Reading an antibody interface on a VOC domain protein

The target is a VOC domain-containing protein, and the binder is an antibody Fv. Structures and outcomes alike come from a model's prediction of the complex, not from laboratory measurement.

Target: MSVRRVVPDLQSDALEENRTFYGLLGFEEVMNLGWVMTLASPANPTAQLTFMTHDKTAPVTPDMSIEVDDVDTVHAALLAAGAEIVRPLRDEEWGVRRFFVKDPNDRVVNVLSHRAPPREAVNEATNEAKNEVDES

Starting design: VH: EVQLVESGGGLVQPGGSLRLSCAASGLTLSINYMSWVRQAPGKGLEWVSVFRYDGRTYNADSVKGRFTISRDNSKNTLYLQMNSLRAEDTAVYYCARDIGEYLFDVWGQGTTVTVSS VL: DIQMTQSPSSLSASVGDRVTITCRASQSISKYLNWYQQKPGKAPKLLIYAAKYLLSGVPSRFSGSGSGTDFTLTISSLQPEDFAIYYCQETYSYPPSYTFGPGTKVDIK

Predicted structure:
């Protein structure tokens, strides 16, 4: 059981300004759909930041997203520890299995794994990045 | 500023091999998902293969076992090794940036592969 | 496997016309449908993702709608630069297949 990446999910109405600022720190844009933008470090690809415009109709957004190898095991452990689940564990249509949980400071954490492909597909190749486009 | 340039296309006999290259500038391949997409003459688009930034790959069933996608990070170049070529592999081959296996937002201009006796 | 169909296969229209193109999936793909434009001799260009969201820089005369199995692309007032082939693409399948529709050609009348 291990953490694959940790991505801060930051609200912003200044996506271009953030692209420029974090570009000076060495980040490069890897996704920009106009309302959501992800930056990543070429030196360390798991070092990522996501920015989202403010949307007053968005009911719950996470403060960070954490990809783990096995979201079911993590979910069971957090439930056993009494953590407050604020979005139930389920498969999303874009290939991610996730839940939202509050940390001890009431931050909303999106905990996710890429959905395991069908057993025969896992033995050949896997492709698990759909959640990055749709999750935001 | 972002540019993808394919090369390595040409005329090849059935059963032969060819390696396509896609040189990237303005984006770093080691942090992006990249795909090959092809278009047979007068036909629609067909996805061929994807290379994830973490090194995992996936091929379309039509090319599985015959094509291999690879990447050389030091050259910022994506490759498609095509073996056991068939007439139905005749197409323009595009490389494209693949955002999360959902969409292709940056495309090269393509390189033409003709498989003919 | 998801099959994608498009209708019509071709159409002729005049500048200023309202044009509607449809795409149908063989099973529900929710909102995971993209639209691409391809001009002769050029690479495809992404227009719309998730059925309805315009990519930055795409003119507002383009719009998309639909969910489930039936989707439409509308050009509210056709311009000379809009004469092209339009492809839909499902992005729902897992393992990924990225199945494209067969295309709809929009020609000048």
């Amino acid at each position: 059981m291990s953490v694959r990446r940790v991505v801060p999910d930051l609200q912003s109405d200044a996506l271009e300004e953030n692209r420029t600022f974090y570009g000076l720190l060495g980040f490069e844009e890897v996704m920009n759909l106009g309302w959501v933008m992800t930056l990543a470090s070429p030196a360390n690809p798991t070092a990522q930041l996501t920015f989202m415009t403010h949307d007053k109709t968005a009911p719950v957004t996470p403060d960070m997203s954490i990809e783990v190898d096995d979201v079911d095991t993590v979910h069971a452990a957090l439930l056993a520890a009494g953590a407050e689940i604020v979005r139930p564990l389920r498969d999303e249509e874009w290939g991610v299995r996730r839940f939202f949980v509050k940390d001890p400071n009431d931050r909303v954490v999106n905990v996710l794994s890429h959905r395991a492909p069908p057993r025969e597909a896992v033995n050949e190749a896997t492709n698990e990045a759909k959640n990055e486009v749709d999750e935001s | 500023e972002v540019q993808l340039v394919e090369s390595g296309g040409g005329l090849v006999q059935p059963g032969g091999s060819l390696r396509l290259s896609c040189a990237a500038s303005g984006l770093t391949l080691s942090i992006n998902y990249m795909s090959w997409v092809r278009q047979a003459p007068g036909k629609g688009l067909e996805w061929v293969s994807v290379f994830r930034y973490d090194g995992r790959t996936y091929n379309a069933d039509s090319v599985k076992g015959r094509f291999t996608i690879s990447r050389d990070n030091s050259k910022n170049t994506l490759y498609l090794q095509m073996n056991s070529l068939r007439a139905e592999d005749t197409a323009v081959y595009y490389c494209a940036r693949d955002i999360g296996e959902y969409l292709f937002d940056v495309w090269g201009q393509g390189t033409t592969v003709t498989v003919s006796s | 496997d998801i099959q994608m169909t498009q209708s019509p296969s071709s159409l002729s229209a005049s500048v200023g016309d309202r044009v509607t193109i449809t795409c149908r999936a063989s099973q529900s793909i929710s909102k995971y449908l993209n639209w691409y434009q391809q001009k002769p001799g050029k690479a495809p260009k992404l227009l719309i993702y998730a059925a309805k969201y315009l990519l930055s820089g795409v003119p507002s005369r383009f719009s998309g709608s639909g969910s489930g199995t039936d989707f439409t692309l509308t050009i509210s007032s056709l311009q000379p630069e809009d004469f092209a082939i339009y492809y839909c693409q499902e992005t729902y399948s897992y393992p990924p297949s990225y199945t494209f529709g067969p295309g709809t050609k929009v020609d000048i009348k």

Numbering is sequential along each chain. Residues marked heavy or light are the antibody's, and all others are the target's.

The site includes a largely hydrophobic stretch from V30 to W35, a loop holding P42 and P45, the acidic run D91, E92 and E93 beside W94, and the segment from H114 onward. Each trial modifies the reference, meaning the best design so far.

1. Heavy G100, in CDR-H3, makes no steady contact with the target. What does heavy G100→K do? Result: predicted binding is about unchanged, and the starting design remains the reference. The pose shifts, and the lysine rests against H114 but approaches the like-charged R5. Light K52 gains a salt bridge to E93, so attraction and repulsion may roughly cancel.

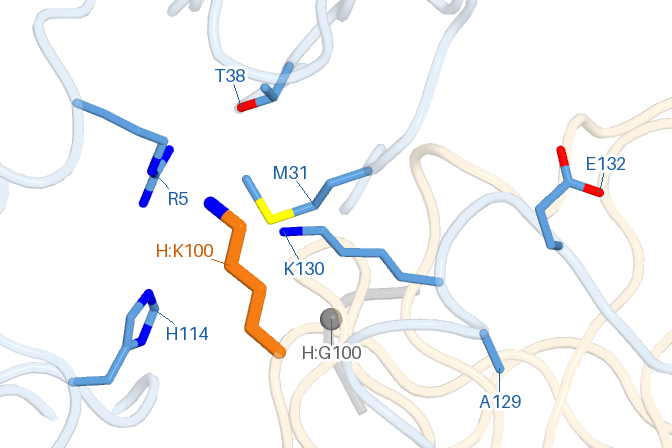
Heavy G100→K near R5 and H114, with the old side chain gray, the new one orange and target residues blue. Throughout, dashed lines are the polar contacts of just the one model drawn; the description keeps to bonds found in a majority of the models.

2. Heavy I99 lies against M31, and light P95 against P118. How do heavy I99→G and light P95→G fare together? Result: the variant scores below the reference and is dropped. The model cannot place it with confidence. Glycine removes hydrophobic surface and loosens loops, which could matter at either position.

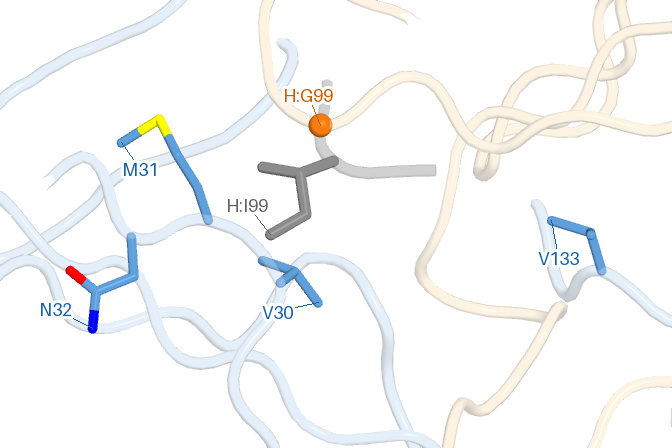
Heavy I99→G with V30, M31 and N32.

3. In CDR-H2, heavy R52 grazes H114 and heavy Y53 sits against P45. What follows from heavy R52→F with heavy Y53→W? Result: predicted binding is improved, and this becomes the reference. In a shifted pose, heavy W53 covers both P45 and T46, heavy F52 has no steady partner, and heavy E101 meets W94. The broader ring may suit the proline loop, and shedding a positive charge may help near R4 and R5, but the two substitutions cannot be separated.

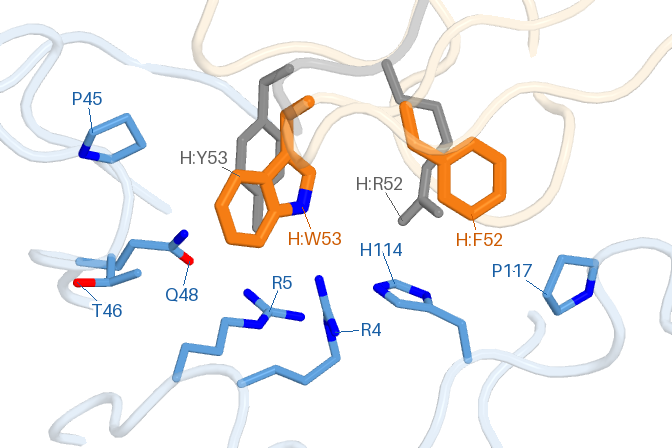
Heavy Y53→W and heavy R52→F with P45, T46 and H114.

4. Heavy N59 has no steady contact, while light Y32 lies along E92 and E93 and hydrogen-bonds to the E92 backbone. What of heavy N59→D with light Y32→G? Result: a predicted gain, and both are carried forward. Heavy D59 still has no partner, and light G32 only brushes E93. As the pose shifts, however, the heavy G100 backbone hydrogen-bonds to H114 and light P96 reaches R115. Removing the ring may let the antibody settle differently, though the aspartate could also contribute.

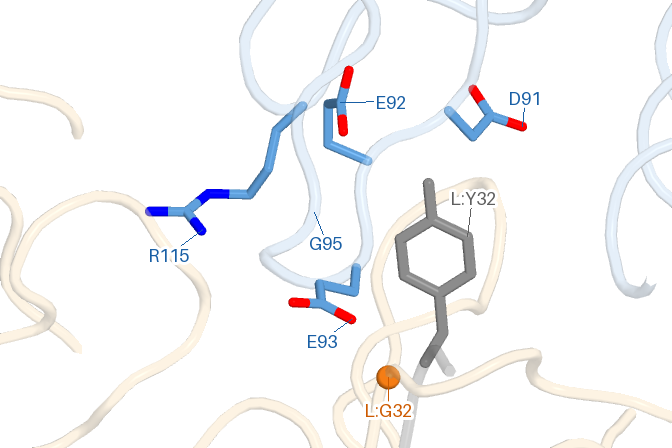
Light Y32→G with E92, E93 and R115.

5. Heavy Y102 rests on G95. Light Y49, a framework residue, contacts L33 and hydrogen-bonds to W35. Where do heavy Y102→F and light Y49→S lead? Result: the pair is predicted to be damaging and is set aside. Heavy F102 loses steady contact, light S49 hardly reaches L33 or W35, and light P96 leaves R115. The shifted pose gives heavy R97 a salt bridge to E29, apparently too little compensation. Serine probably cannot replace a ring that offers both surface and a hydrogen bond, although heavy F102 may share the blame.

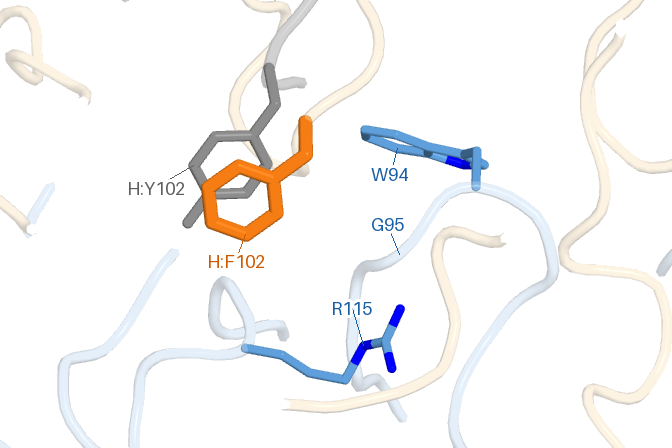
Heavy Y102→F with W94, G95 and R115.

6. Heavy I31, in CDR-H1, nestles among E28, V30, A40, P42 and P45, while heavy F52 now skims H114. What happens with heavy I31→F and heavy F52→N? Result: a large predicted loss, so the reference stands. No reliable pose emerges. Phenylalanine may be too bulky for the space isoleucine fills, but the loss of the ring at heavy 52 is another candidate.

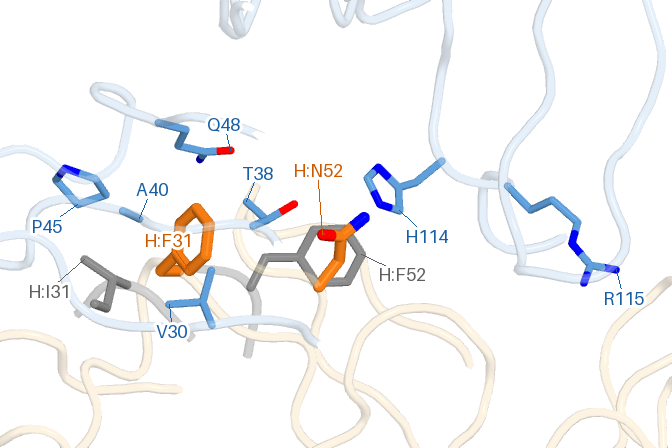
Heavy I31→F and heavy F52→N with V30, A40, P45 and H114.

7. In CDR-L3, light Y92 just reaches D91, and light P95 now has no steady contact. How does the model judge light Y92→W with light P95→Y? Result: it finds the variant more likely to bind, making it the new reference. Light W92 lies against E93 and its backbone hydrogen-bonds to R115, while light Y95 meets P117. The pose shifts, heavy E101 trades W94 for H114, and the contacts gained by heavy G100 and light P96 disappear. The new rings plausibly help the loop span the acidic run and the segment after H114.

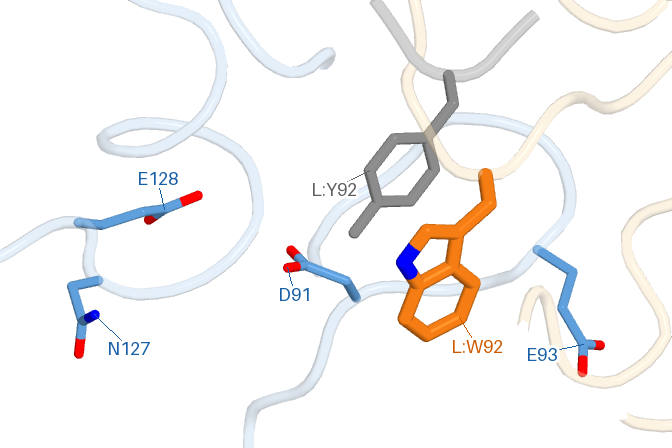
Light Y92→W with D91 and E93.

8. Light Y95 rests against P117. What does light Y95→P, restoring the original residue alone, reveal? Result: predicted binding is reduced, so the tyrosine stays. Proline finds no steady partner, although light W92 gains contact with D91 and R115 in the shifted pose. This isolates a contribution from the tyrosine, probably through its ring meeting P117, a common pairing of aromatic and proline side chains.

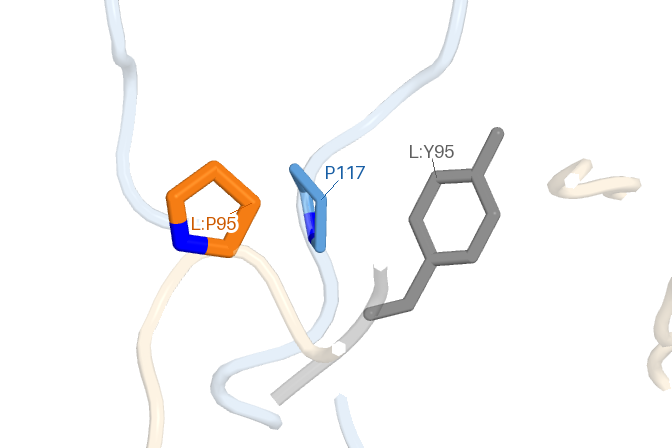
Light Y95→P near P117, with the old binder laid onto the new pose.

9. Heavy I31 occupies its niche by V30 and A40, and light Y94 contacts G95 and R115. What comes of heavy I31→S with light Y94→V? Result: the variant scores far below the reference and is discarded. Its placement is uncertain, leaving no contacts to read. A small polar serine would underfill a mostly hydrophobic niche, and valine has less reach than tyrosine, so either could be responsible.

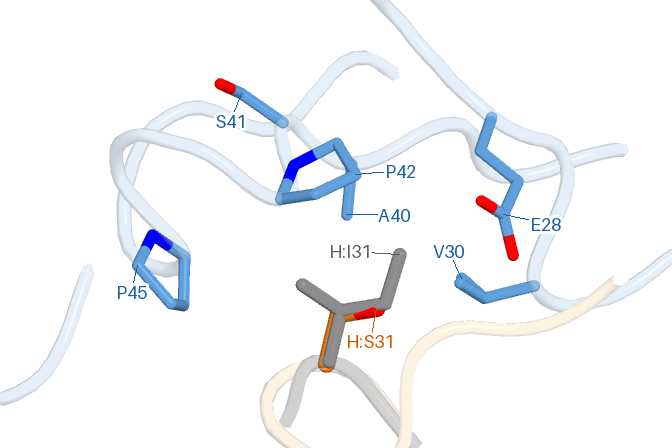
Heavy I31→S with V30, A40, P42 and P45, the variant laid onto the earlier design's pose.

10. Heavy S30 makes glancing contact with P42 and P45. What difference does heavy S30→W make? Result: it is predicted to be tolerated, with no clear advantage, and the serine is retained. In a shifted pose, the tryptophan leans on P42 and hydrogen-bonds to its backbone. The contacts do not explain why this brings no gain.

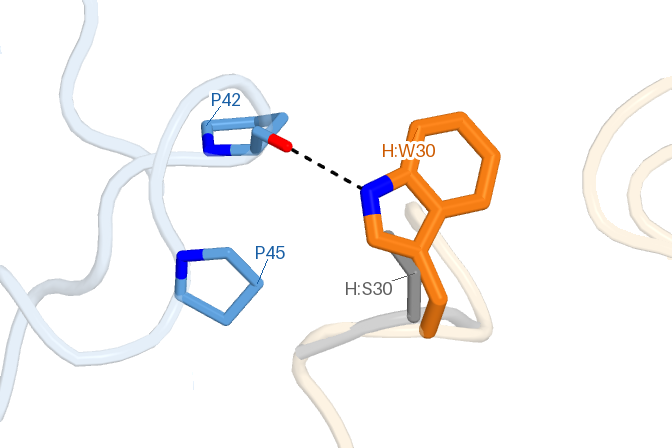
Heavy S30→W with P42 and P45, the old binder laid onto the new pose.

11. Heavy I31 keeps the same neighbors, and heavy I99 lies against M31 and L33. How do heavy I31→L and heavy I99→G turn out? Result: predicted binding is greatly reduced, and neither is kept. The model settles on no dependable pose. Leucine preserves size but changes branching, while glycine gives up the side chain altogether. Both isoleucines look important, though neither has been changed alone.

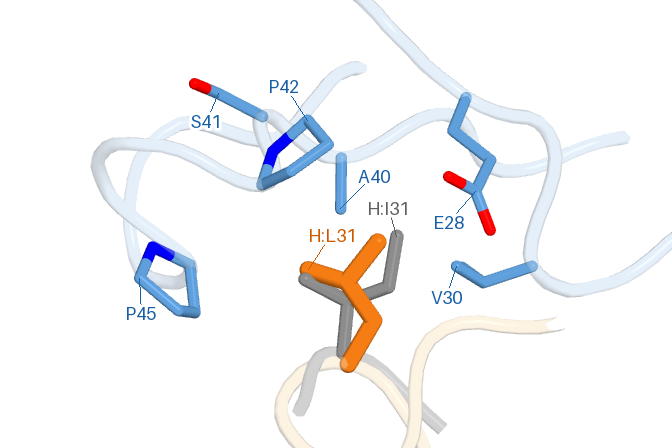
Heavy I31→L with E28, V30, A40, P42 and P45.

12. Heavy L27 is in faint contact with E28, and light S30 hydrogen-bonds to E93. What is the effect of heavy L27→T with light S30→L? Result: a predicted loss, leaving the reference in place. Heavy T27 gains a hydrogen bond to E28, but light L30 has no steady contact, and heavy N32 leaves V30. Leucine cannot donate a side-chain hydrogen bond to E93, which may outweigh the new bond. The threonine may also disturb CDR-H1.

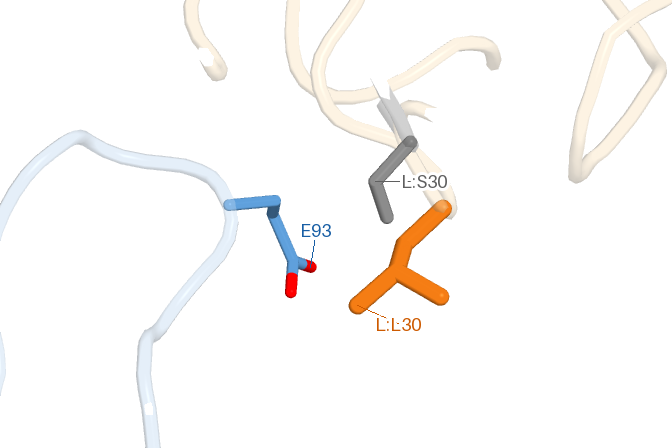
Light S30→L beside E93.

13. Heavy E101, in CDR-H3, lies against H114 and hydrogen-bonds to it. What does reversing its charge with heavy E101→R do? Result: the substitution is predicted to be advantageous and enters the reference. The pose shifts and the arginine rests on W94. Heavy R97 hydrogen-bonds to the V30 backbone, and light W92 extends over D91 and E92. Arginine pairs well with aromatic rings, and its charge may suit the nearby acidic run, although it forms no salt bridge.

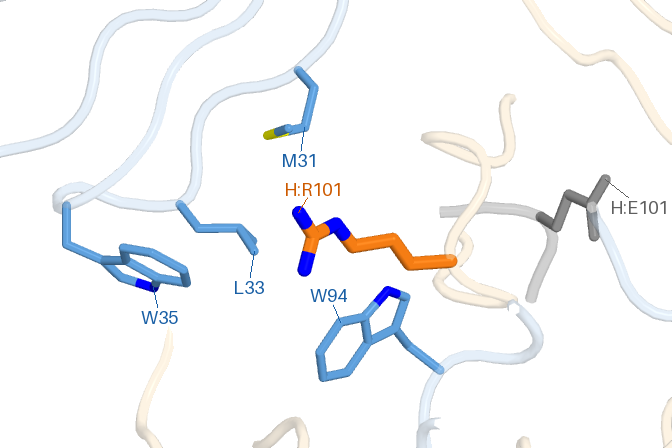
Heavy E101→R with L33, W35 and W94, the old binder laid onto the new pose.

14. Heavy Y58 has no steady contact, and light Y95 now lightly brushes the stretch from H114 to P117. What about heavy Y58→N with light Y95→W? Result: the variant is less likely to bind, by the model, and is not adopted. Heavy N58 contacts P118 and hydrogen-bonds to the R119 backbone, while light W95 meets A116. But the pose shifts, breaking the hydrogen bonds from light S30 and light K31 to E93 and from heavy R97 to V30. The new contacts seem to come at the expense of more useful ones.

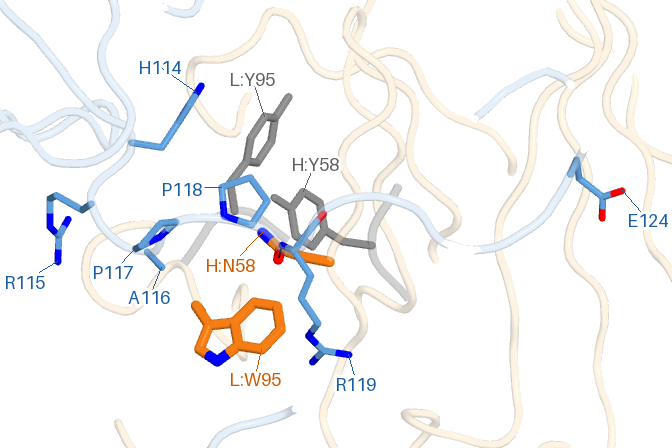
Heavy Y58→N and light Y95→W with A116, P117, P118 and R119.

The best design is that of trial 13, carrying heavy R52→F, Y53→W, N59→D and E101→R, and light Y32→G, Y92→W and P95→Y. It scores far above the start, with a confidently predicted interface.

Final design: VH: EVQLVESGGGLVQPGGSLRLSCAASGLTLSINYMSWVRQAPGKGLEWVSVFFWDGRTYDADSVKGRFTISRDNSKNTLYLQMNSLRAEDTAVYYCARDIGRYLFDVWGQGTTVTVSS VL: DIQMTQSPSSLSASVGDRVTITCRASQSISKGLNWYQQKPGKAPKLLIYAAKYLLSGVPSRFSGSGSGTDFTLTISSLQPEDFAIYYCQETWSYYPSYTFGPGTKVDIK

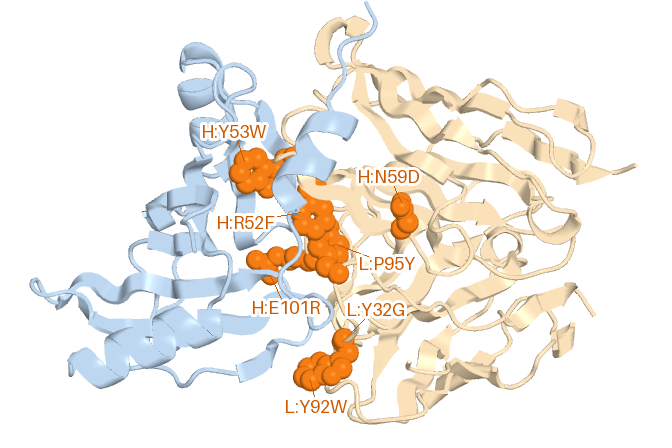
The final complex, with the target pale blue, the binder pale orange and side chains that differ from the start as orange spheres.

What does this target want? The predictions favor branched hydrophobic side chains at heavy I31, by V30 and A40, and heavy I99, against M31 and L33. They favor aromatic rings at heavy W53 by P45, light Y49 by L33 and W35, light W92 along the acidic run, and light Y95 near P117. Heavy R101 suits W94, and hydrogen bonds from light S30 and the light K31 backbone hold E93. Salt bridges from heavy D54 to R4 and heavy R56 to E67 also appear, though neither was tested.

The predictions argue against replacing either isoleucine, shrinking light Y49 or Y94, or putting leucine at light 30, although that evidence comes from paired substitutions. Only the preferences for heavy R101 over glutamate and light Y95 over proline rest on single changes. Extra bulk is no guarantee of a predicted gain, especially when it comes with a shift that breaks the hydrogen bonds to E93 and V30.